Mutating a nanobody against an Lrp/AsnC family regulator

The target, an Lrp/AsnC family transcriptional regulator from Aggregatibacter actinomycetemcomitans: VRFIQVFADSIIPNFYVVYFLYWKDQHALHPKKLNCNLLVYVQGTFFEEDPELKERFIFEVKLIPQITECHLMAGSYDFILKMWVSDLEEFNSIKNKYLTKDIGIKTLKSEVSLKTVKSTTELPL

The starting nanobody: QVQLQESGGGLVQAGGSLRLSCAASGSPISKRYITWYRQAPGKQREWVATMYKSGIKTYASSVEGRFTLSRDNAKNTVYLQMNSLKPEDTAVYYCNLFKRGKHYWGQGTQVTVSS

This is the structural model for those sequences.
């Protein structure tokens, strides 16, 4: 919930006010609706092995704030993305606009996370 | 210094054809990924086609089967042959090259398809 507090000139400190900035639809802006509600993993392949193609791909991926992780992979696919989006409409918009063949992507496979069972940044010792 | 210049645009009736050229200087096109984009008034820039360094050619679904890329390395030029043109293809067409973290753009060439 977002709360905006505005002080008028000469406002006495003991006033506890939500003024004209109280919006009928504003007051309870959900932090999750503003940030991320859906976790999607995207894996894919490139058209060719080339350092310049990978440089272009990396450049464009870094500009997309919804992509929180990107790894170049060895194996059956060439990269994996971790994406946080508000809903599937946002995901499809990003995919169709930015994750396209013009940045070297030949194939994509997207999978939505149903439940995060474990998530840690701590490495095992 | 990399420079790109588009040419070959014009006015054409629906069903007609045009061939666009993207002439490059300052970098061999055989070592680059050359991309065509287009932008209609009031719309976002749209990817059209990419000529890969290896010669692989890719197209947006809206133009696949109608547009064909080719290149002439001796003239350092990429071509976009546009057939079966539709009014929806009306836009300014730009070629683009990416090198060392920077996009290089031409000034664009207008394509207008009348019904």

The site combines the target's acidic Glu48, Asp50, Glu52, Glu55, Glu60 and Asp102 with its hydrophobic Phe47, Leu53 and Phe59 and its basic Arg56 and Lys101. The binder meets these helices and loops with all three CDRs and part of its framework. Numbering is sequential along each chain, with no antibody scheme. All structures and binding effects described here are predicted rather than measured.

1. Tyr52Phe/Ser54Thr alters CDR2, where Tyr52 hydrogen-bonds to the backbone of target Lys101 and Gly104, and Ser54 to target Glu48. The variant is inferior to the start by the score. Phe52 keeps the packing against target Phe47, Glu48, Leu53 and Gly104 but loses both backbone bonds, while Thr54 retains its bond. Either the missing hydroxyl or the added methyl could be responsible.

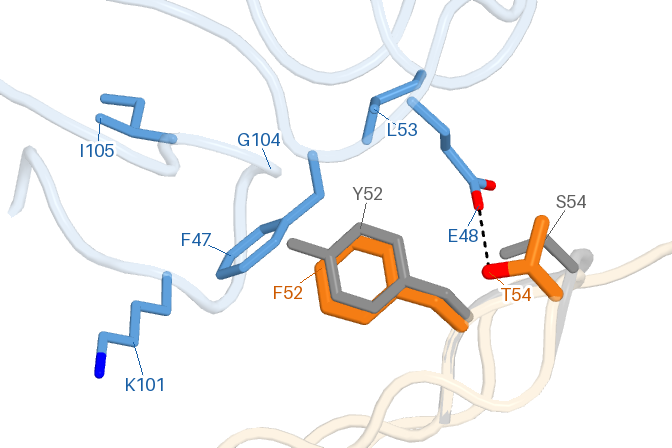
Tyr52Phe/Ser54Thr near target Phe47, Glu48, Lys101 and Gly104, with old side chains gray, new ones orange and target residues blue. Here and below, any dashes link polar atoms that lie close in one sampled model; the text goes by what most predictions agree on, which may be fewer bonds.

2. Lys53Gly/Ser54Leu replaces a lysine salt-bridged to target Asp50 and the serine bonded to target Glu48. The modelled interaction gets much weaker. No reliable binding mode emerges, plausibly because two polar partners of this acidic loop disappear together.

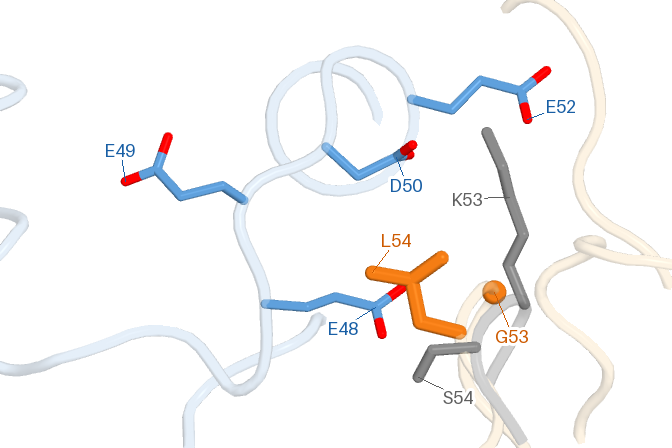
Lys53Gly/Ser54Leu laid onto the earlier pose, near target Glu48 and Asp50.

3. Phe98Tyr/Gly101Pro changes CDR3, where Phe98 lies against target Glu55, Arg56 and Phe59, and Gly101 grazes the same helix. By the score, the result is far inferior, and the binder cannot be placed with confidence. The hydroxyl may fit poorly, or proline may distort the loop.

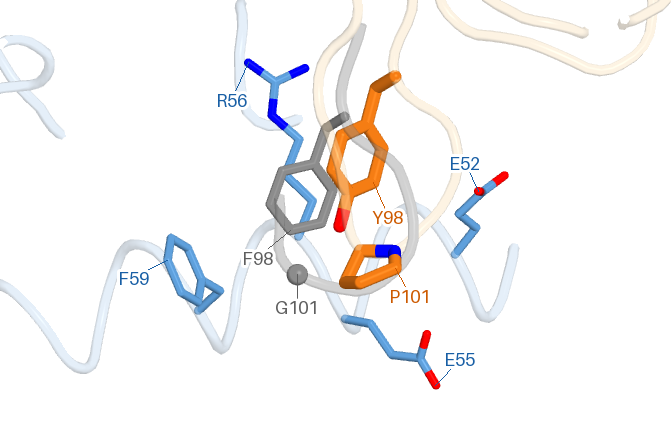
Phe98Tyr/Gly101Pro beside target Glu55, Arg56 and Phe59.

4. Tyr33Ile/His103Tyr replaces a CDR1 tyrosine hydrogen-bonded to target Glu48 and Asp50, and a CDR3 histidine touching target Arg56 and Glu60. The modelled interaction gets stronger, and both mutations are kept. Ile33 touches only target Leu53, while Tyr103 bonds to target Arg56 and Glu60 and reaches Phe59. Binder Lys53 gains a salt bridge to target Glu52. The larger ring at 103 may cover the helix better, though either mutation could supply the gain.

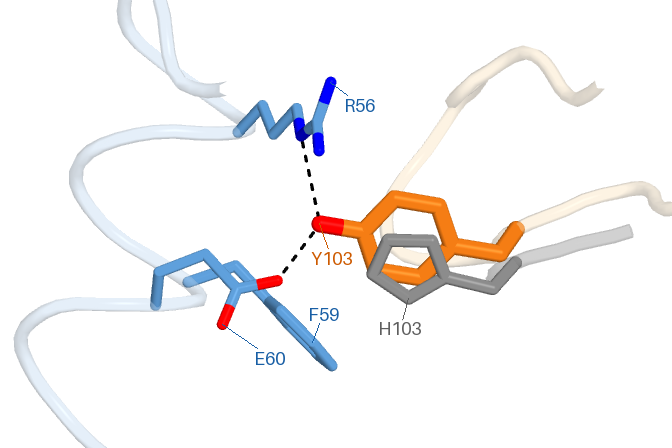
His103Tyr with target Arg56, Phe59 and Glu60.

5. Thr58Val/Arg100Asp changes a CDR2 threonine resting on target Phe47 and a CDR3 arginine at the fringe of target Glu55. This variant is superior by the score and becomes the best design so far. Val58 contacts both Phe47 and Lys101 of the target, while Asp100 stays peripheral. A methyl in place of a hydroxyl may suit the aromatic neighbour, but the charge reversal could also contribute.

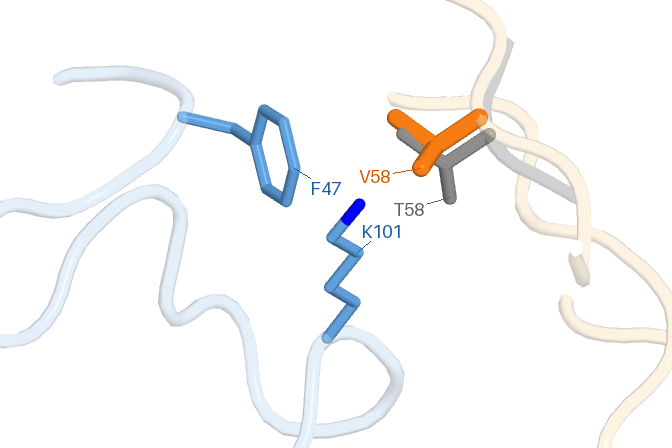
Thr58Val with target Phe47 and Lys101.

6. Thr50Tyr/Tyr52Arg alters a CDR2 threonine that grazes target Asp102 and the tyrosine seated on target Phe47 and Leu53. The modelled interaction weakens sharply. The binder adopts a different pose, with Tyr50 bonded to target Glu60 and Arg52 salt-bridged to target Glu60 and Asp102. These new pairings apparently cannot replace the original fit.

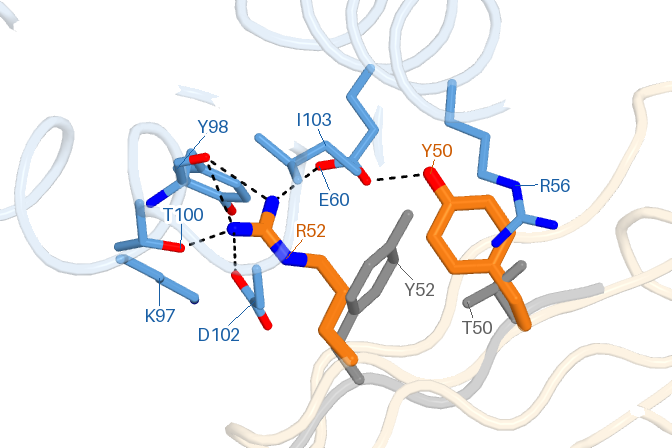
Thr50Tyr/Tyr52Arg near target Glu60 and Asp102, with the old binder laid onto the new pose.

7. Thr35Gly/Tyr52Thr shrinks the same tyrosine and a CDR1 threonine lightly touching target Arg56 and Asp102. The score is essentially unchanged, and neither mutation is kept. Gly35 makes no lasting contact, while Thr52 touches target Phe47 and bonds to Glu48. Extra packing by binder Ile33 and Trp47 may compensate for the missing ring.

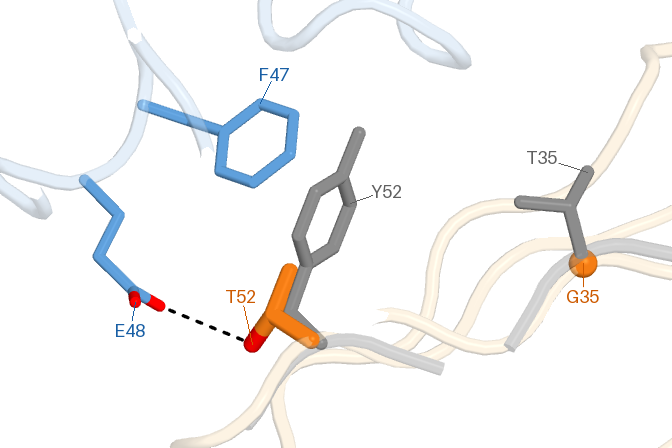
Thr35Gly/Tyr52Thr with target Phe47 and Glu48, the old binder overlaid on the new pose.

8. Ile33Met/Lys99Arg replaces the isoleucine on target Leu53 and a CDR3 lysine that just reaches target Glu52. The variant is about level with the best design so far, which stands. Met33 shifts to target Arg56 and binder Arg99 remains marginal, suggesting an even exchange of contacts.

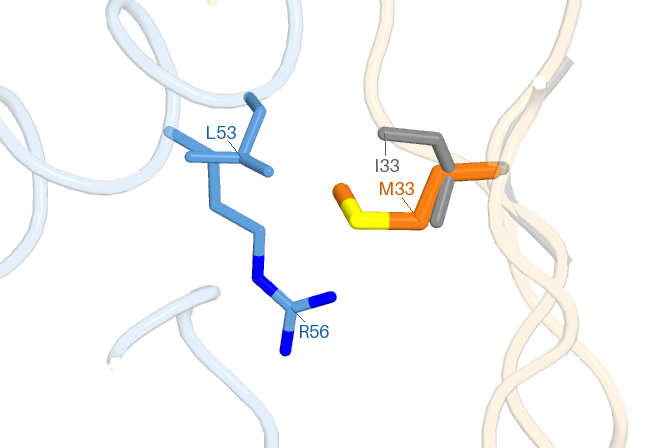
Ile33Met near target Leu53 and Arg56, with the old binder overlaid on the new pose.

9. Thr35Glu/Gly101Ala changes the threonine near target Arg56 and Asp102, and a glycine whose backbone now bonds to target Glu55. It is far inferior by the score. Ala101 keeps that bond and Glu35 forms a salt bridge with target Arg56, but binder Tyr37 and Tyr103 both lose their bonds to that arginine. The glutamate may compete for a residue that is already well paired.

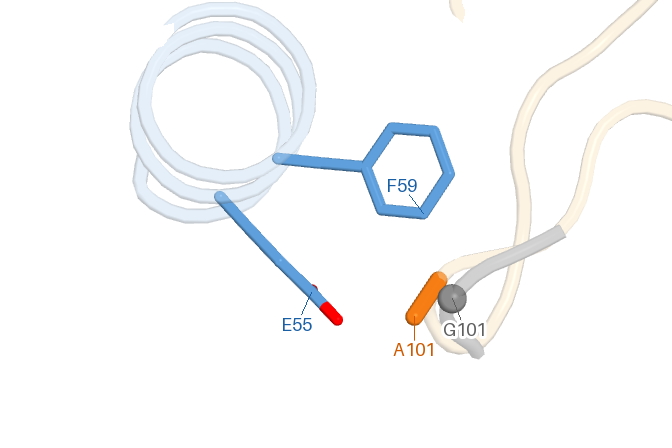
Gly101Ala near target Glu55 and Phe59, with the old binder laid onto the new pose.

10. Ile33Phe/Asn96Thr alters the contact with target Leu53 and a CDR3 asparagine skimming target Arg56. The modelled interaction becomes much weaker. Phe33 spreads over target Glu52, Leu53 and Arg56, while Thr96 has no stable partner. The contacts do not explain so large a decline.

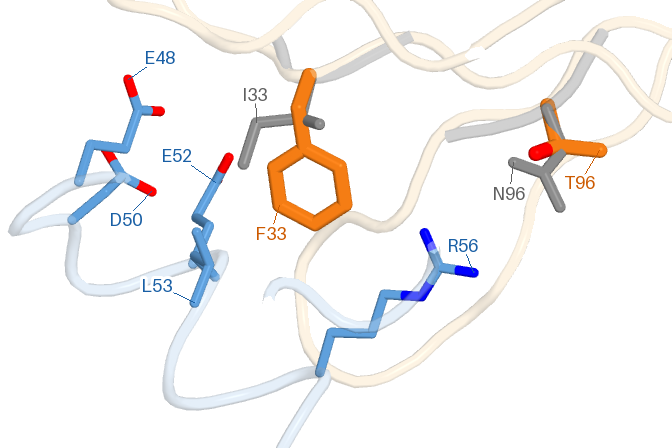
Ile33Phe/Asn96Thr with target Glu52, Leu53 and Arg56.

11. Tyr52Arg/Lys99Val exchanges the ring on target Phe47 and Leu53, along with the lysine near target Glu52. The variant is far inferior by the score and has no dependable pose. Arginine at 52 again accompanies a large loss, so charge probably suits this partly hydrophobic patch poorly.

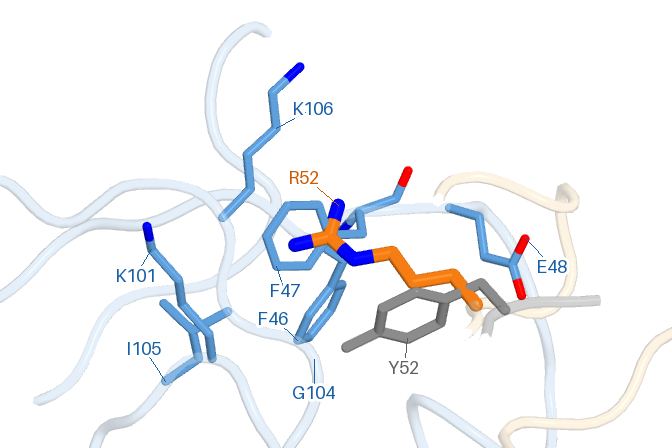
Tyr52Arg laid onto the earlier pose, near target Phe47, Glu48 and Gly104.

12. Ser54Asn/Phe98Gln replaces the serine bonded to target Glu48 and the ring against target Glu55, Arg56 and Phe59. A much weaker modelled interaction follows, with the binder's placement uncertain. Polar glutamine probably cannot reproduce the aromatic packing, although Asn54 may share the blame.

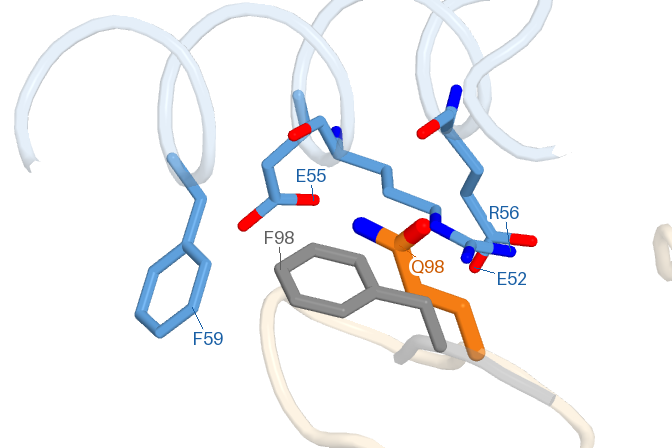
Phe98Gln laid onto the earlier pose, beside target Glu55, Arg56 and Phe59.

13. Ile33Arg/Asp100Leu changes the isoleucine on target Leu53 and the aspartate bordering target Glu55. By the score it is far inferior. Leu100 stays peripheral, while Arg33 leaves target Leu53 and sits against target Arg56, where repulsion between the positive charges is a likely cost.

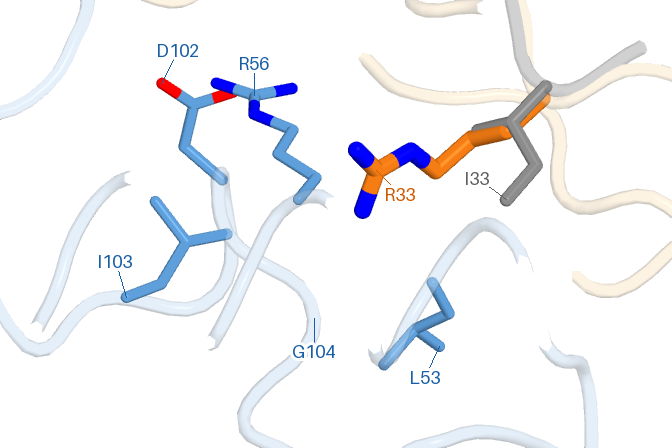
Ile33Arg near target Leu53 and Arg56, with the old binder overlaid on the new pose.

14. Ile56Arg/Lys99Arg replaces a CDR2 isoleucine touching target Phe47 and the lysine near target Glu52. The modelled interaction gets stronger, and both mutations carry forward. Binder Arg56 still lies against target Phe47, bonds to its backbone and forms a salt bridge with target Glu48, despite the nearby positive charge of target Lys106. Binder Arg99 remains marginal, so the new bonds are a plausible explanation, though the mutations are not separated.

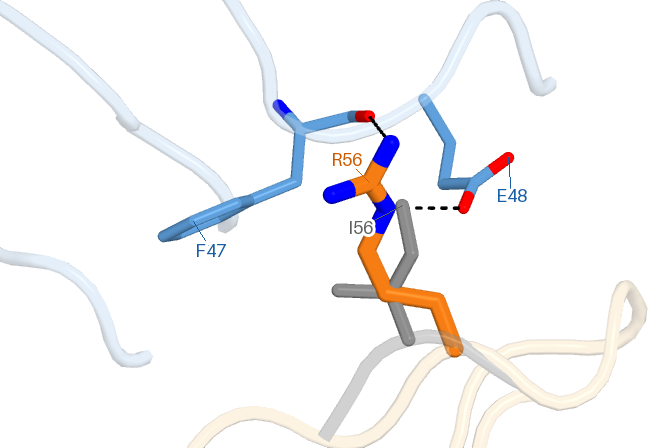
Ile56Arg with target Phe47 and Glu48.

15. Arg32Lys/Phe98Val alters a CDR1 arginine salt-bridged to target Glu52 and the ring beside target Phe59. The variant is far inferior by the score, and no convincing complex is predicted. Valine may be too small to cover the helix, and lysine may pair less well than arginine.

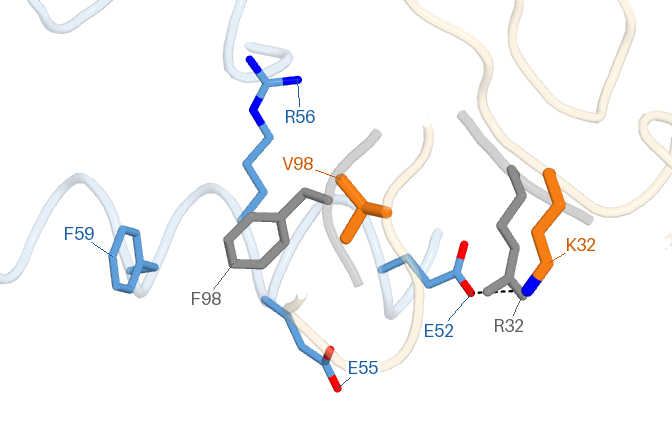
Arg32Lys/Phe98Val with target Glu52, Glu55, Arg56 and Phe59.

16. Lys53His/Ser54Tyr replaces the lysine bridging target Asp50 and Glu52 and the serine bonded to target Glu48. The modelled interaction gets far weaker. Both new rings merely brush the acidic loop, so the lost salt bridges and hydrogen bond are the likely cause.

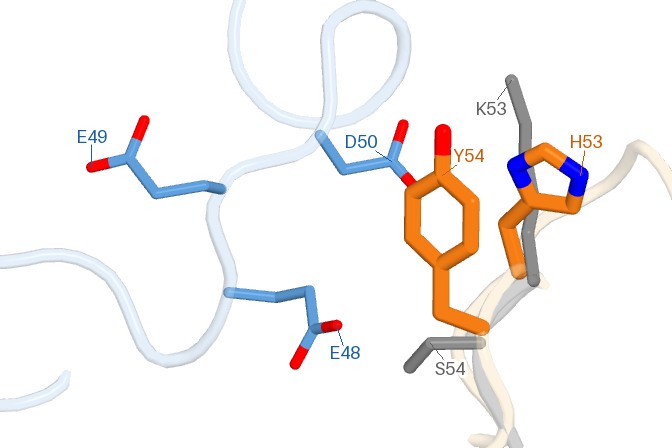
Lys53His/Ser54Tyr near target Glu48, Glu49 and Asp50, with the old binder laid onto the new pose.

17. Ile33Tyr/Val58Trp changes the isoleucine now against target Asp50, Glu52 and Leu53, and the valine on target Phe47. The result is far inferior by the score. Tyr33 bonds to target Glu48 and Trp58 covers target Phe47 and Lys101, but the binder's framework Tyr37 and Trp47 lose contacts. The added bulk may displace that face of the nanobody.

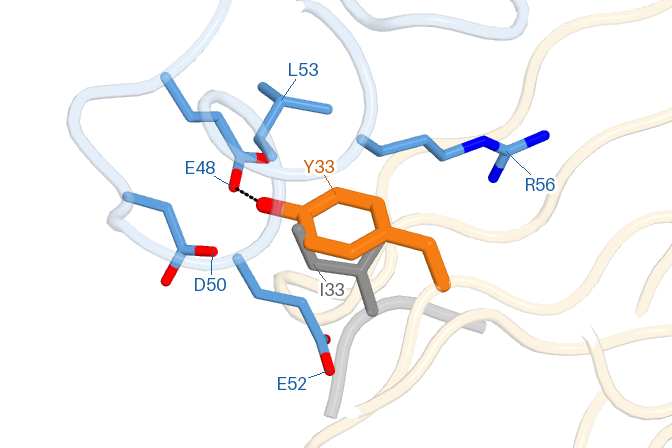
Ile33Tyr with target Glu48, Asp50 and Leu53.

18. Arg56Lys/Tyr103Leu replaces the binder arginine paired with target Glu48 and the tyrosine bonded to target Arg56 and Glu60. The modelled interaction gets weaker. Lys56 keeps the bond to the backbone of target Phe47 but lacks the salt bridge, and Leu103 touches only target Arg56. Losses at either position could account for the decline.

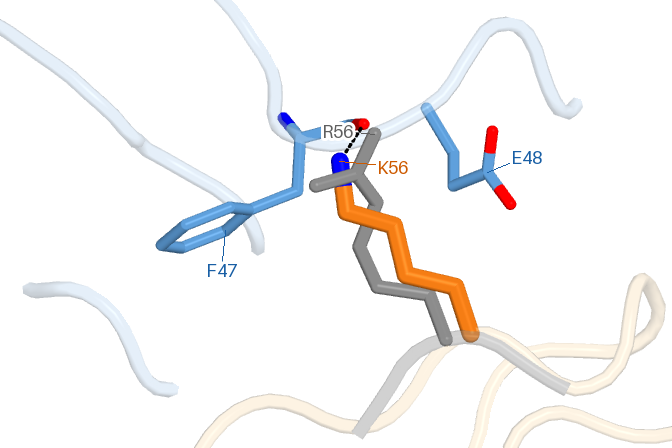
Binder Arg56Lys with target Phe47 and Glu48.

The best design overall is variant 14, which carries Tyr33Ile/Ile56Arg/Thr58Val/Lys99Arg/Arg100Asp/His103Tyr. It is far superior to the start by the score, and its interface is predicted with confidence.

Its sequence: QVQLQESGGGLVQAGGSLRLSCAASGSPISKRIITWYRQAPGKQREWVATMYKSGRKVYASSVEGRFTLSRDNAKNTVYLQMNSLKPEDTAVYYCNLFRDGKYYWGQGTQVTVSS

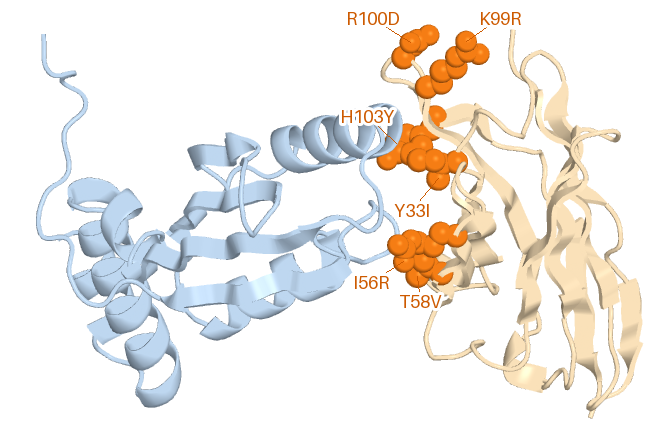
The final complex, with the target pale blue, the binder pale orange and side chains that differ from the start as orange spheres.

Against the target's acidic Glu48, Asp50 and Glu52, the predictions favor basic and small polar binder residues: Arg32, Lys53, Ser54 and Arg56. Along the target helix from Glu55 to Glu60, they favor aromatic ones, with Phe98 for packing and Tyr103 for both packing and hydrogen bonds. Moderately sized hydrophobic residues, Ile33 and Val58, suit target Leu53 and Phe47. Binder Tyr52 shares that patch, although threonine is tolerated there alongside Gly35, and framework Tyr37 and Trp47 complete the interface around target Asp102.

Because the mutations come in pairs, individual penalties remain inferences. The predictions disfavor replacing binder Phe98, removing Lys53 and Ser54 together, placing arginine at 33 or 52, returning an aromatic ring to 33, and adding charge or bulk that disturbs the framework's contacts.